Researcher: The target is a DUF3558 domain-containing protein from Hoyosellaceae.

Target sequence: METRGLRRVGAGLAAALCVLLTACSDGAETEPEPQQDEPGQVDAAGLFFGECGGVSADELMQTTGISNVRLIERNSVGCRWEDPNFFGARASFSWYRGSPIGRERALVELSGRDVFDVSMQGPNGELHGFAGRGVGICEVSIESESDFFVWSVVFDQLSPPRDMCERVEALAEMTVTRAE

Starting binder: PRFDIPGVDPDDIFLVNSVELDDGSTVYYVAVRDPNGRYDGAFVFIQPDGSTEPYPDLATVSPEEVERNQ

This is the structural model for those sequences.
Amino acid sequence: METRGLRRVGAGLAAALCVLLTACSDGAETEPEPQQDEPGQVDAAGLFFGECGGVSADELMQTTGISNVRLIERNSVGCRWEDPNFFGARASFSWYRGSPIGRERALVELSGRDVFDVSMQGPNGELHGFAGRGVGICEVSIESESDFFVWSVVFDQLSPPRDMCERVEALAEMTVTRAE
Amino acid sequence: PRFDIPGVDPDDIFLVNSVELDDGSTVYYVAVRDPNGRYDGAFVFIQPDGSTEPYPDLATVSPEEVERNQ
């Protein structure tokens, strides 16, 4: 029985939890030397996504149109913003290192969201993933080699914008274009 | 089924949906009721030893959906 992804994490969610971290990239290659062999066997680390996906609270609000959010949680796996009003907007960025994106799609489908494919241009070529559209929420998950990240945004549920997922894709594009 | 989420009264946890994964484990999607009556979603994984591993979801769950699954 596969035990890697069933690790007992317990009830302690002290770290913002990554769903089933399996491994980071093996080996890191910074660059091929001009006189080195061709890097055909490069086990390059995936893209490095900045803290909070490289996005400030102001940029988050400008891109999505949500308002009144403030950063309430920041740790090694992501960031979370909330409007202090209890039914207000919310957003999160999460980076799952060494975790396969395919299981995440199944979980988003389990939550009842409408799931569809997305893609965008990264520094090293096209990246692929999916969006999950719910009532007043959109979530975009983008795979990069053995990692994926997730942007989730809860909009005003009384009048969510029709283009929710386009806005969250724009956040993901900012994260991807700022990645190293 | 009973769910143990840290800091959450078990009486405020409602099953919404579940699926058995290819490795035989089960993942539950639940609604967690807060003091103001909002239902926030969460995923709960059942480990092989019977312990649970909850993961908050940012989404809310409608009262209608909660009632449908009770």

All structures and binding outcomes here are computed rather than measured.

What's the likely effect of changing the binder's Phe45 to Tyr and Glu53 to Lys?

Modeller: Likely a large loss in binding, so the starting design remains the template, the best design so far. Phe45, on strand 3, rests against the target's Arg103 and Leu107, and Glu53, on strand 4, against target Val9. The variant adds a hydroxyl and reverses a charge, but it cannot be placed reliably, so neither mutation can be singled out.

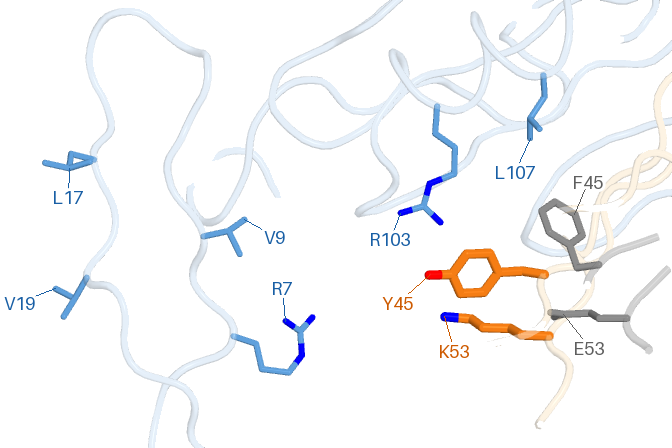
Phe45 to Tyr and Glu53 to Lys, with old side chains gray, new ones orange, and target residues including Val9, Arg103 and Leu107 blue. Here and below, any dashes link polar atoms that lie close in one sampled model; the text follows the consensus of the predictions, so the two can differ.

Researcher: Is Asp34 to His with Leu58 to Phe likely to harm binding?

Modeller: Yes, likely harmful. Asp34 only grazes target Phe86, but Leu58, in a binder loop, nestles among the target's Arg90, Ala91, Ser152 and Val154, its backbone hydrogen bonding to Arg90. A ring may be too bulky there, though the new contacts are uncertain.

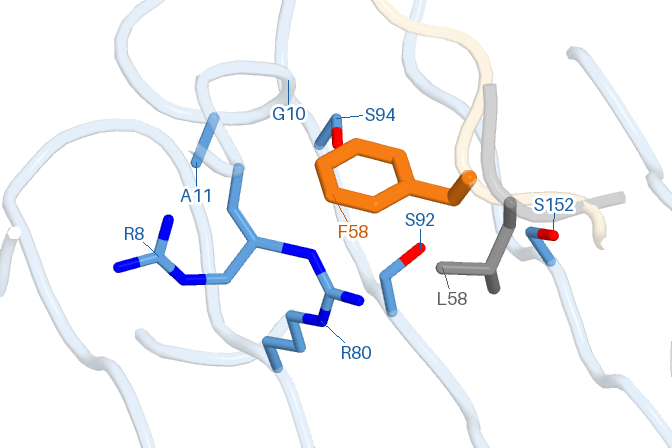
Leu58 to Phe, with target residues including Arg80, Ser92 and Ser152.

Researcher: Does Phe43 to Met with Ala59 to Met undermine what the template does well?

Modeller: Yes, it is predicted to undermine it badly. Phe43, on strand 3, covers Leu107, Leu110 and Ser111 of a target helix, while Ala59 meets target Ile137. Losing the flat ring or crowding the loop could be responsible, but no dependable pose emerges to decide.

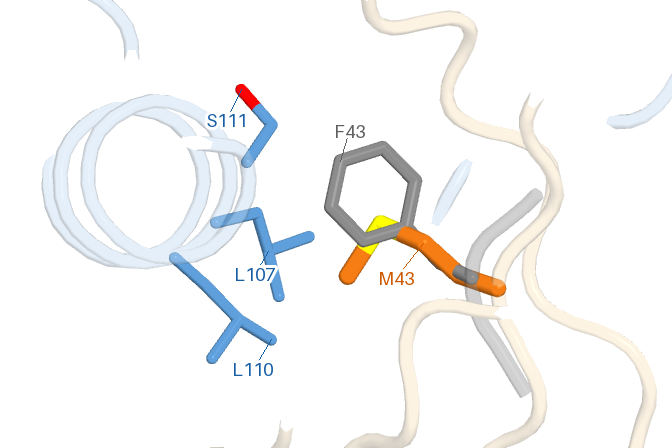
Phe43 to Met, overlaid on the earlier pose beside target Leu107, Leu110 and Ser111.

Researcher: What should we expect from Asn17 to Trp and Thr52 to Gln?

Modeller: Likely a large loss in binding. Asn17, on strand 1, touches target Leu110 and hydrogen bonds to its backbone, whereas Thr52 has no lasting target contact. Tryptophan may be unable to reproduce that bond, although its placement is unresolved.

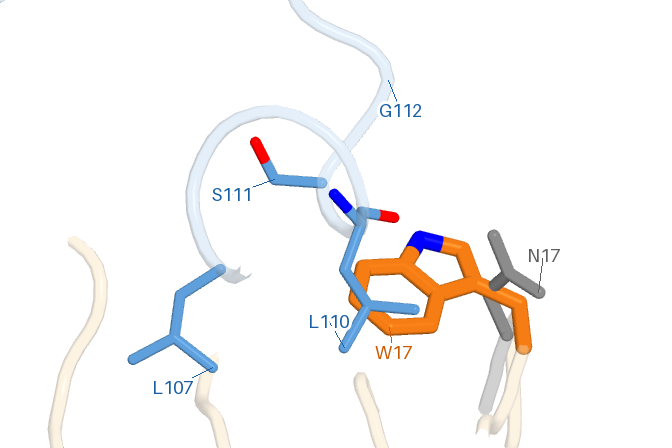
Asn17 to Trp, overlaid on the earlier pose beside target Leu107, Leu110, Ser111 and Gly112.

Researcher: Are Arg38 to Glu and Leu58 to Arg likely to be harmful?

Modeller: Yes, binding is expected to weaken. Arg38 lies against target Phe86 and hydrogen bonds to its backbone, but sits near the like charge of target Arg90. Glutamate could ease that repulsion while losing the bond, and Arg58 puts a charge where leucine fitted. Without a trustworthy pose, that remains inference.

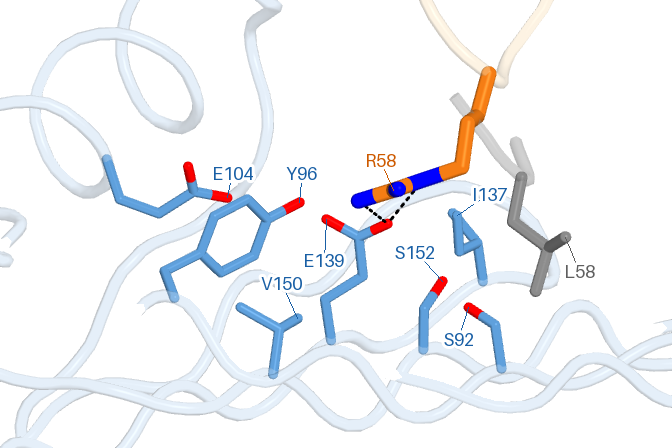
Leu58 to Arg, with target residues including Tyr96, Glu104 and Glu139.

Researcher: Do Tyr28 to Trp and Gln47 to Trp undermine the template?

Modeller: Yes, severely, according to the prediction. Tyr28 only brushes target Leu110, Gln47 has no consistent target partner, and the variant finds no clear placement. The contacts don't explain this loss.

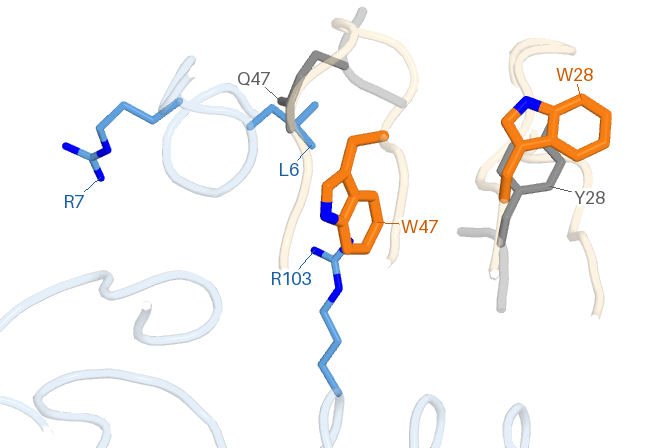
Gln47 to Trp and Tyr28 to Trp, overlaid on the earlier pose with target Leu6, Arg7 and Arg103.

Researcher: What's the likely effect of Asn17 to Ile and Leu58 to Ser?

Modeller: A large predicted loss in binding. Isoleucine's side chain cannot hydrogen bond to target Leu110, and serine offers little to fill the space beside target Ala91 and Val154. Either could matter, and the new arrangement is uncertain.

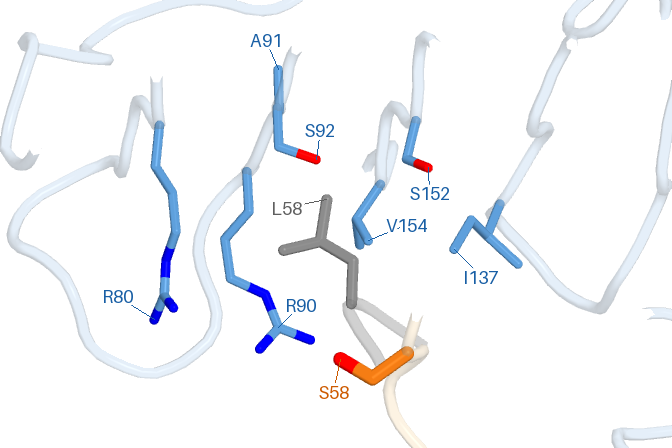
Leu58 to Ser, overlaid on the earlier pose with target residues including Arg90, Ala91, Ser152 and Val154.

Researcher: Is Ser18 to Ala with Phe45 to Met likely to hurt binding?

Modeller: Yes, likely harmful. Ser18 hardly reaches target Leu110, while Phe45 leans on target Arg103 and Leu107. Flexible methionine may hold that helix less firmly, but the pose is unreliable and the serine mutation could contribute.

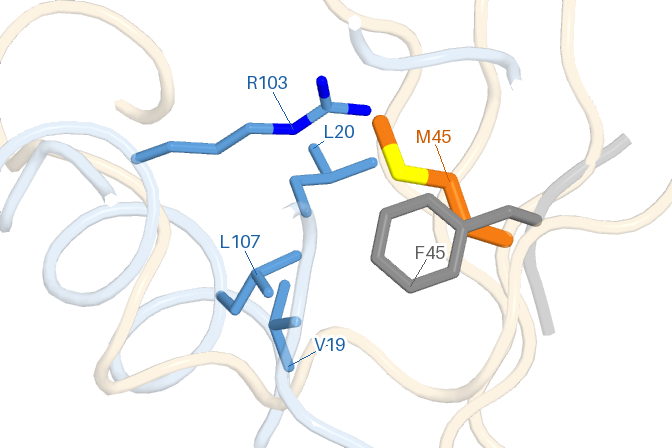
Phe45 to Met, overlaid on the earlier pose with target Val19, Leu20, Arg103 and Leu107.

Researcher: Do Asp34 to Gln and Tyr55 to Lys undermine what already works?

Modeller: No, they are predicted to build on it, and both enter the template. Tyr55, on strand 4, only skimmed target Leu17, whereas Lys55 forms a salt bridge with target Glu104. Gln34 gives up a faint contact with target Phe86. The binder also shifts, so that Arg38 lies against target Arg90 and Thr60 hydrogen bonds to it. The new charge pair is a plausible cause, though this trial doesn't isolate it.

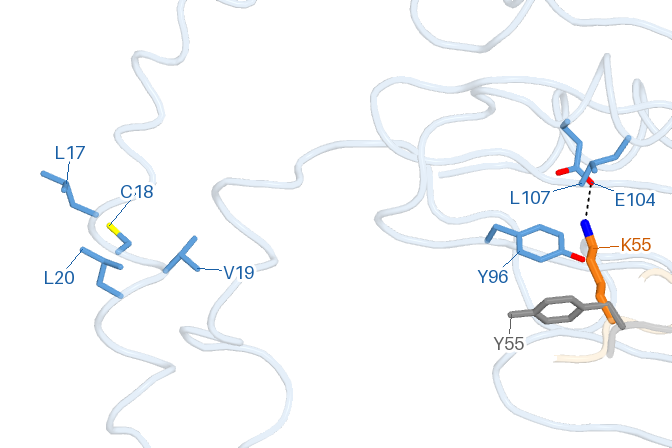
Tyr55 to Lys, with target residues including Leu17, Glu104 and Leu107.

Researcher: What's the likely effect of Asn17 to Ile together with Tyr29 to Ser?

Modeller: Likely a large loss in binding, so neither is kept. Asn17 bonds to the backbone of target Leu110, and Tyr29, on strand 2, covers target Leu110 and Ser111. No convincing pose remains, perhaps because both holds on the helix are weakened. Each replacement of Asn17 has fared badly, but always alongside another mutation.

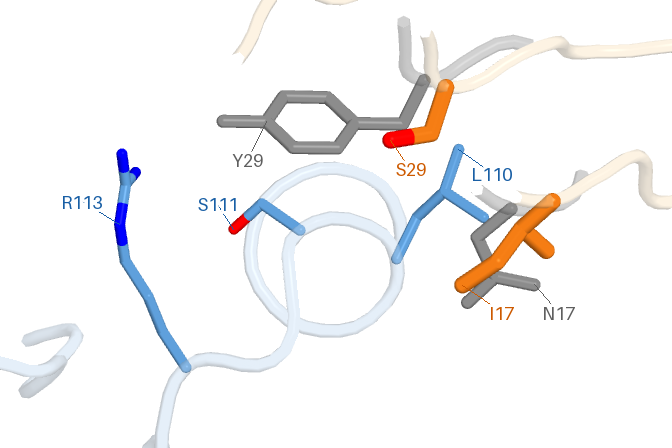
Asn17 to Ile and Tyr29 to Ser, overlaid on the earlier pose beside target Leu110, Ser111 and Arg113.

Researcher: Is Phe45 to Ile likely to be harmful to binding?

Modeller: No, likely beneficial, and it joins the template. In the shifted pose Phe45 touched target Leu107, while Ile45 meets target Arg103. The binder's Leu21 also settles against Arg103 and its Glu53 forms a salt bridge with it, although Phe43 loses contact with target Leu110. A compact, branched side chain may let these neighbours gather around the arginine in a way that the longer tyrosine and methionine might not.

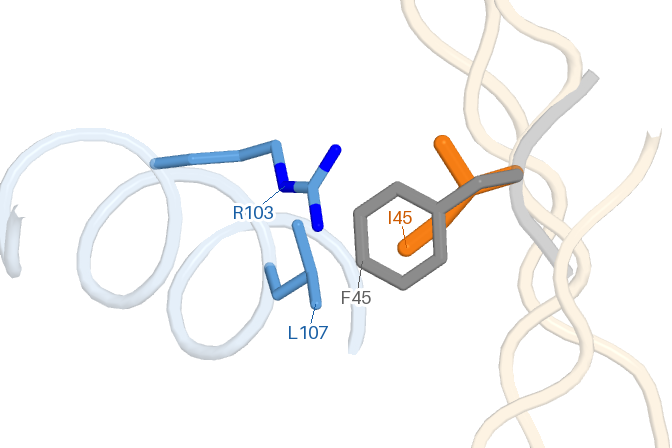
Phe45 to Ile, with the old binder overlaid on the new pose beside target Arg103 and Leu107.

Researcher: Does Thr60 to Ile undermine the template?

Modeller: No, it is predicted to keep pace, and the template retains threonine. Thr60 hydrogen bonds to the target's Arg90 and Gln157. Ile60 simply rests against Gln157, while binder Arg38 picks up target Phe87. The added packing may offset the lost bonds.

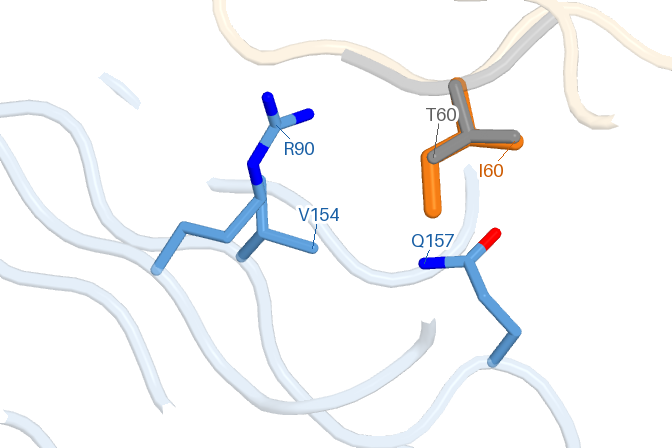
Thr60 to Ile, with target Arg90, Val154 and Gln157.

Researcher: What should we expect from Gln47 to Asp and Ala59 to Ile?

Modeller: Likely a large loss in binding, so both are dropped. Asp47 turns a glancing contact with target Arg103 into a salt bridge, and Ile59 touches target Ile137 as alanine did. But the binder moves, with Ile45 gaining target Leu107 and Thr60 losing its bond to target Gln157. Extra bulk at 59 may displace the loop, which would also fit the methionine trial. A new salt bridge evidently guarantees nothing.

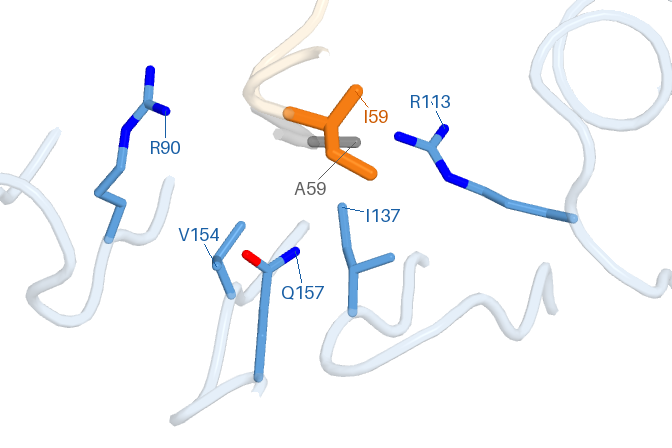
Ala59 to Ile, with target residues including Ile137, Val154 and Gln157.

Researcher: Is Phe43 to Tyr likely to harm binding?

Modeller: No, likely neutral, and Phe43 stays. Either ring contacts target Leu107 and Ser111, and tyrosine adds a hydrogen bond to the backbone of Leu107. That bond may only repay the cost of taking the hydroxyl out of water.

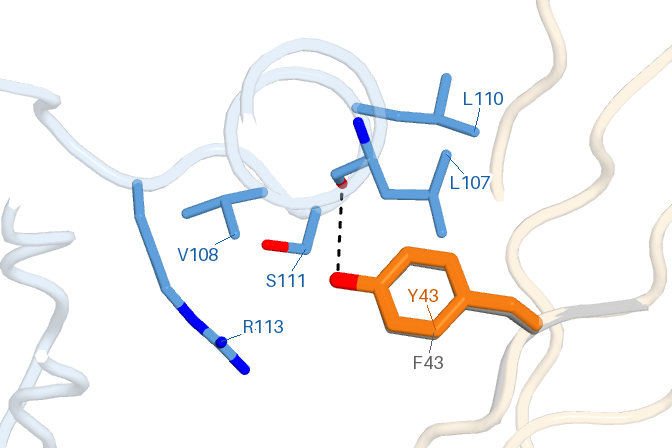
Phe43 to Tyr, with target residues including Leu107, Leu110 and Ser111.

Researcher: Do Val16 to Leu and Val27 to Ala undermine what the template does well?

Modeller: No, they are predicted to build on it, and both are kept. Position 16 has no stable target contact either way. Val27, on strand 2, pressed against target Leu107 and Leu110, which alanine scarcely reaches. Meanwhile binder Phe43 regains Leu110 and binder Lys55 gains Leu107. Trimming position 27 may let the helix seat better, but Leu16 could contribute indirectly.

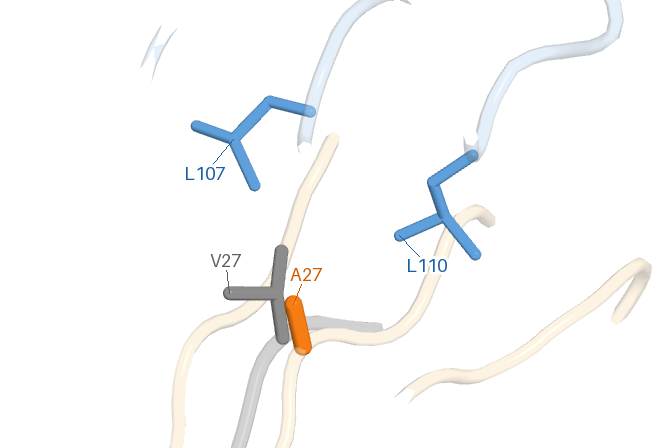
Val27 to Ala, with target Leu107 and Leu110.

Researcher: Which design ranks highest overall?

Modeller: The one carrying Val16 to Leu, Val27 to Ala, Asp34 to Gln, Phe45 to Ile and Tyr55 to Lys. It is predicted to bind far better than the start, with a confidently modelled interface.

Final sequence: PRFDIPGVDPDDIFLLNSVELDDGSTAYYVAVRQPNGRYDGAFVIIQPDGSTEPKPDLATVSPEEVERNQ

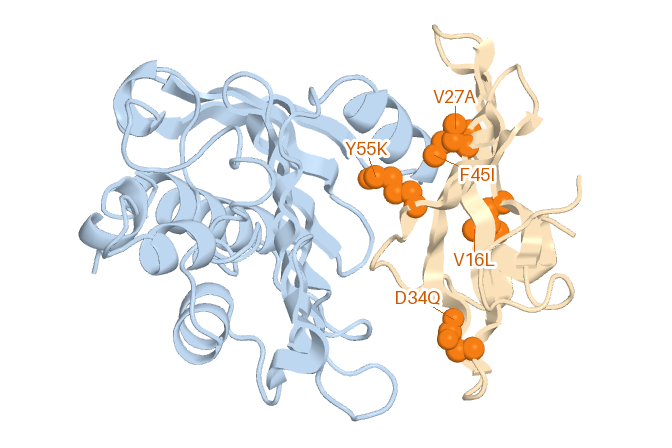
The whole final complex, with the target pale blue, the binder pale orange and side chains that differ from the start as orange spheres.

Researcher: What does this target want from a binder?

Modeller: The predictions favor a largely hydrophobic sheet against the target helix bearing Leu107, Leu110 and Ser111. On the binder, that means Val19, Tyr29, an aromatic ring at 43, Asn17 for its hydrogen bond and possibly a small residue at 27. Binder Ile45 and Leu21 pack against target Arg103. Complementary charges surround this patch, with binder Glu53, Lys55, Asp57 and Asp40 pairing with target Arg103, Glu104, Arg113 and Arg90, respectively.

In the binder loop facing the target's strands, they favor leucine at 58 and alanine at 59, while 60 accepts threonine or isoleucine. They argue against replacing Asn17 or Leu58, enlarging Ala59, removing the rings at 29 and 43, or placing tryptophans at 28 and 47, though all those warnings rest on paired mutations.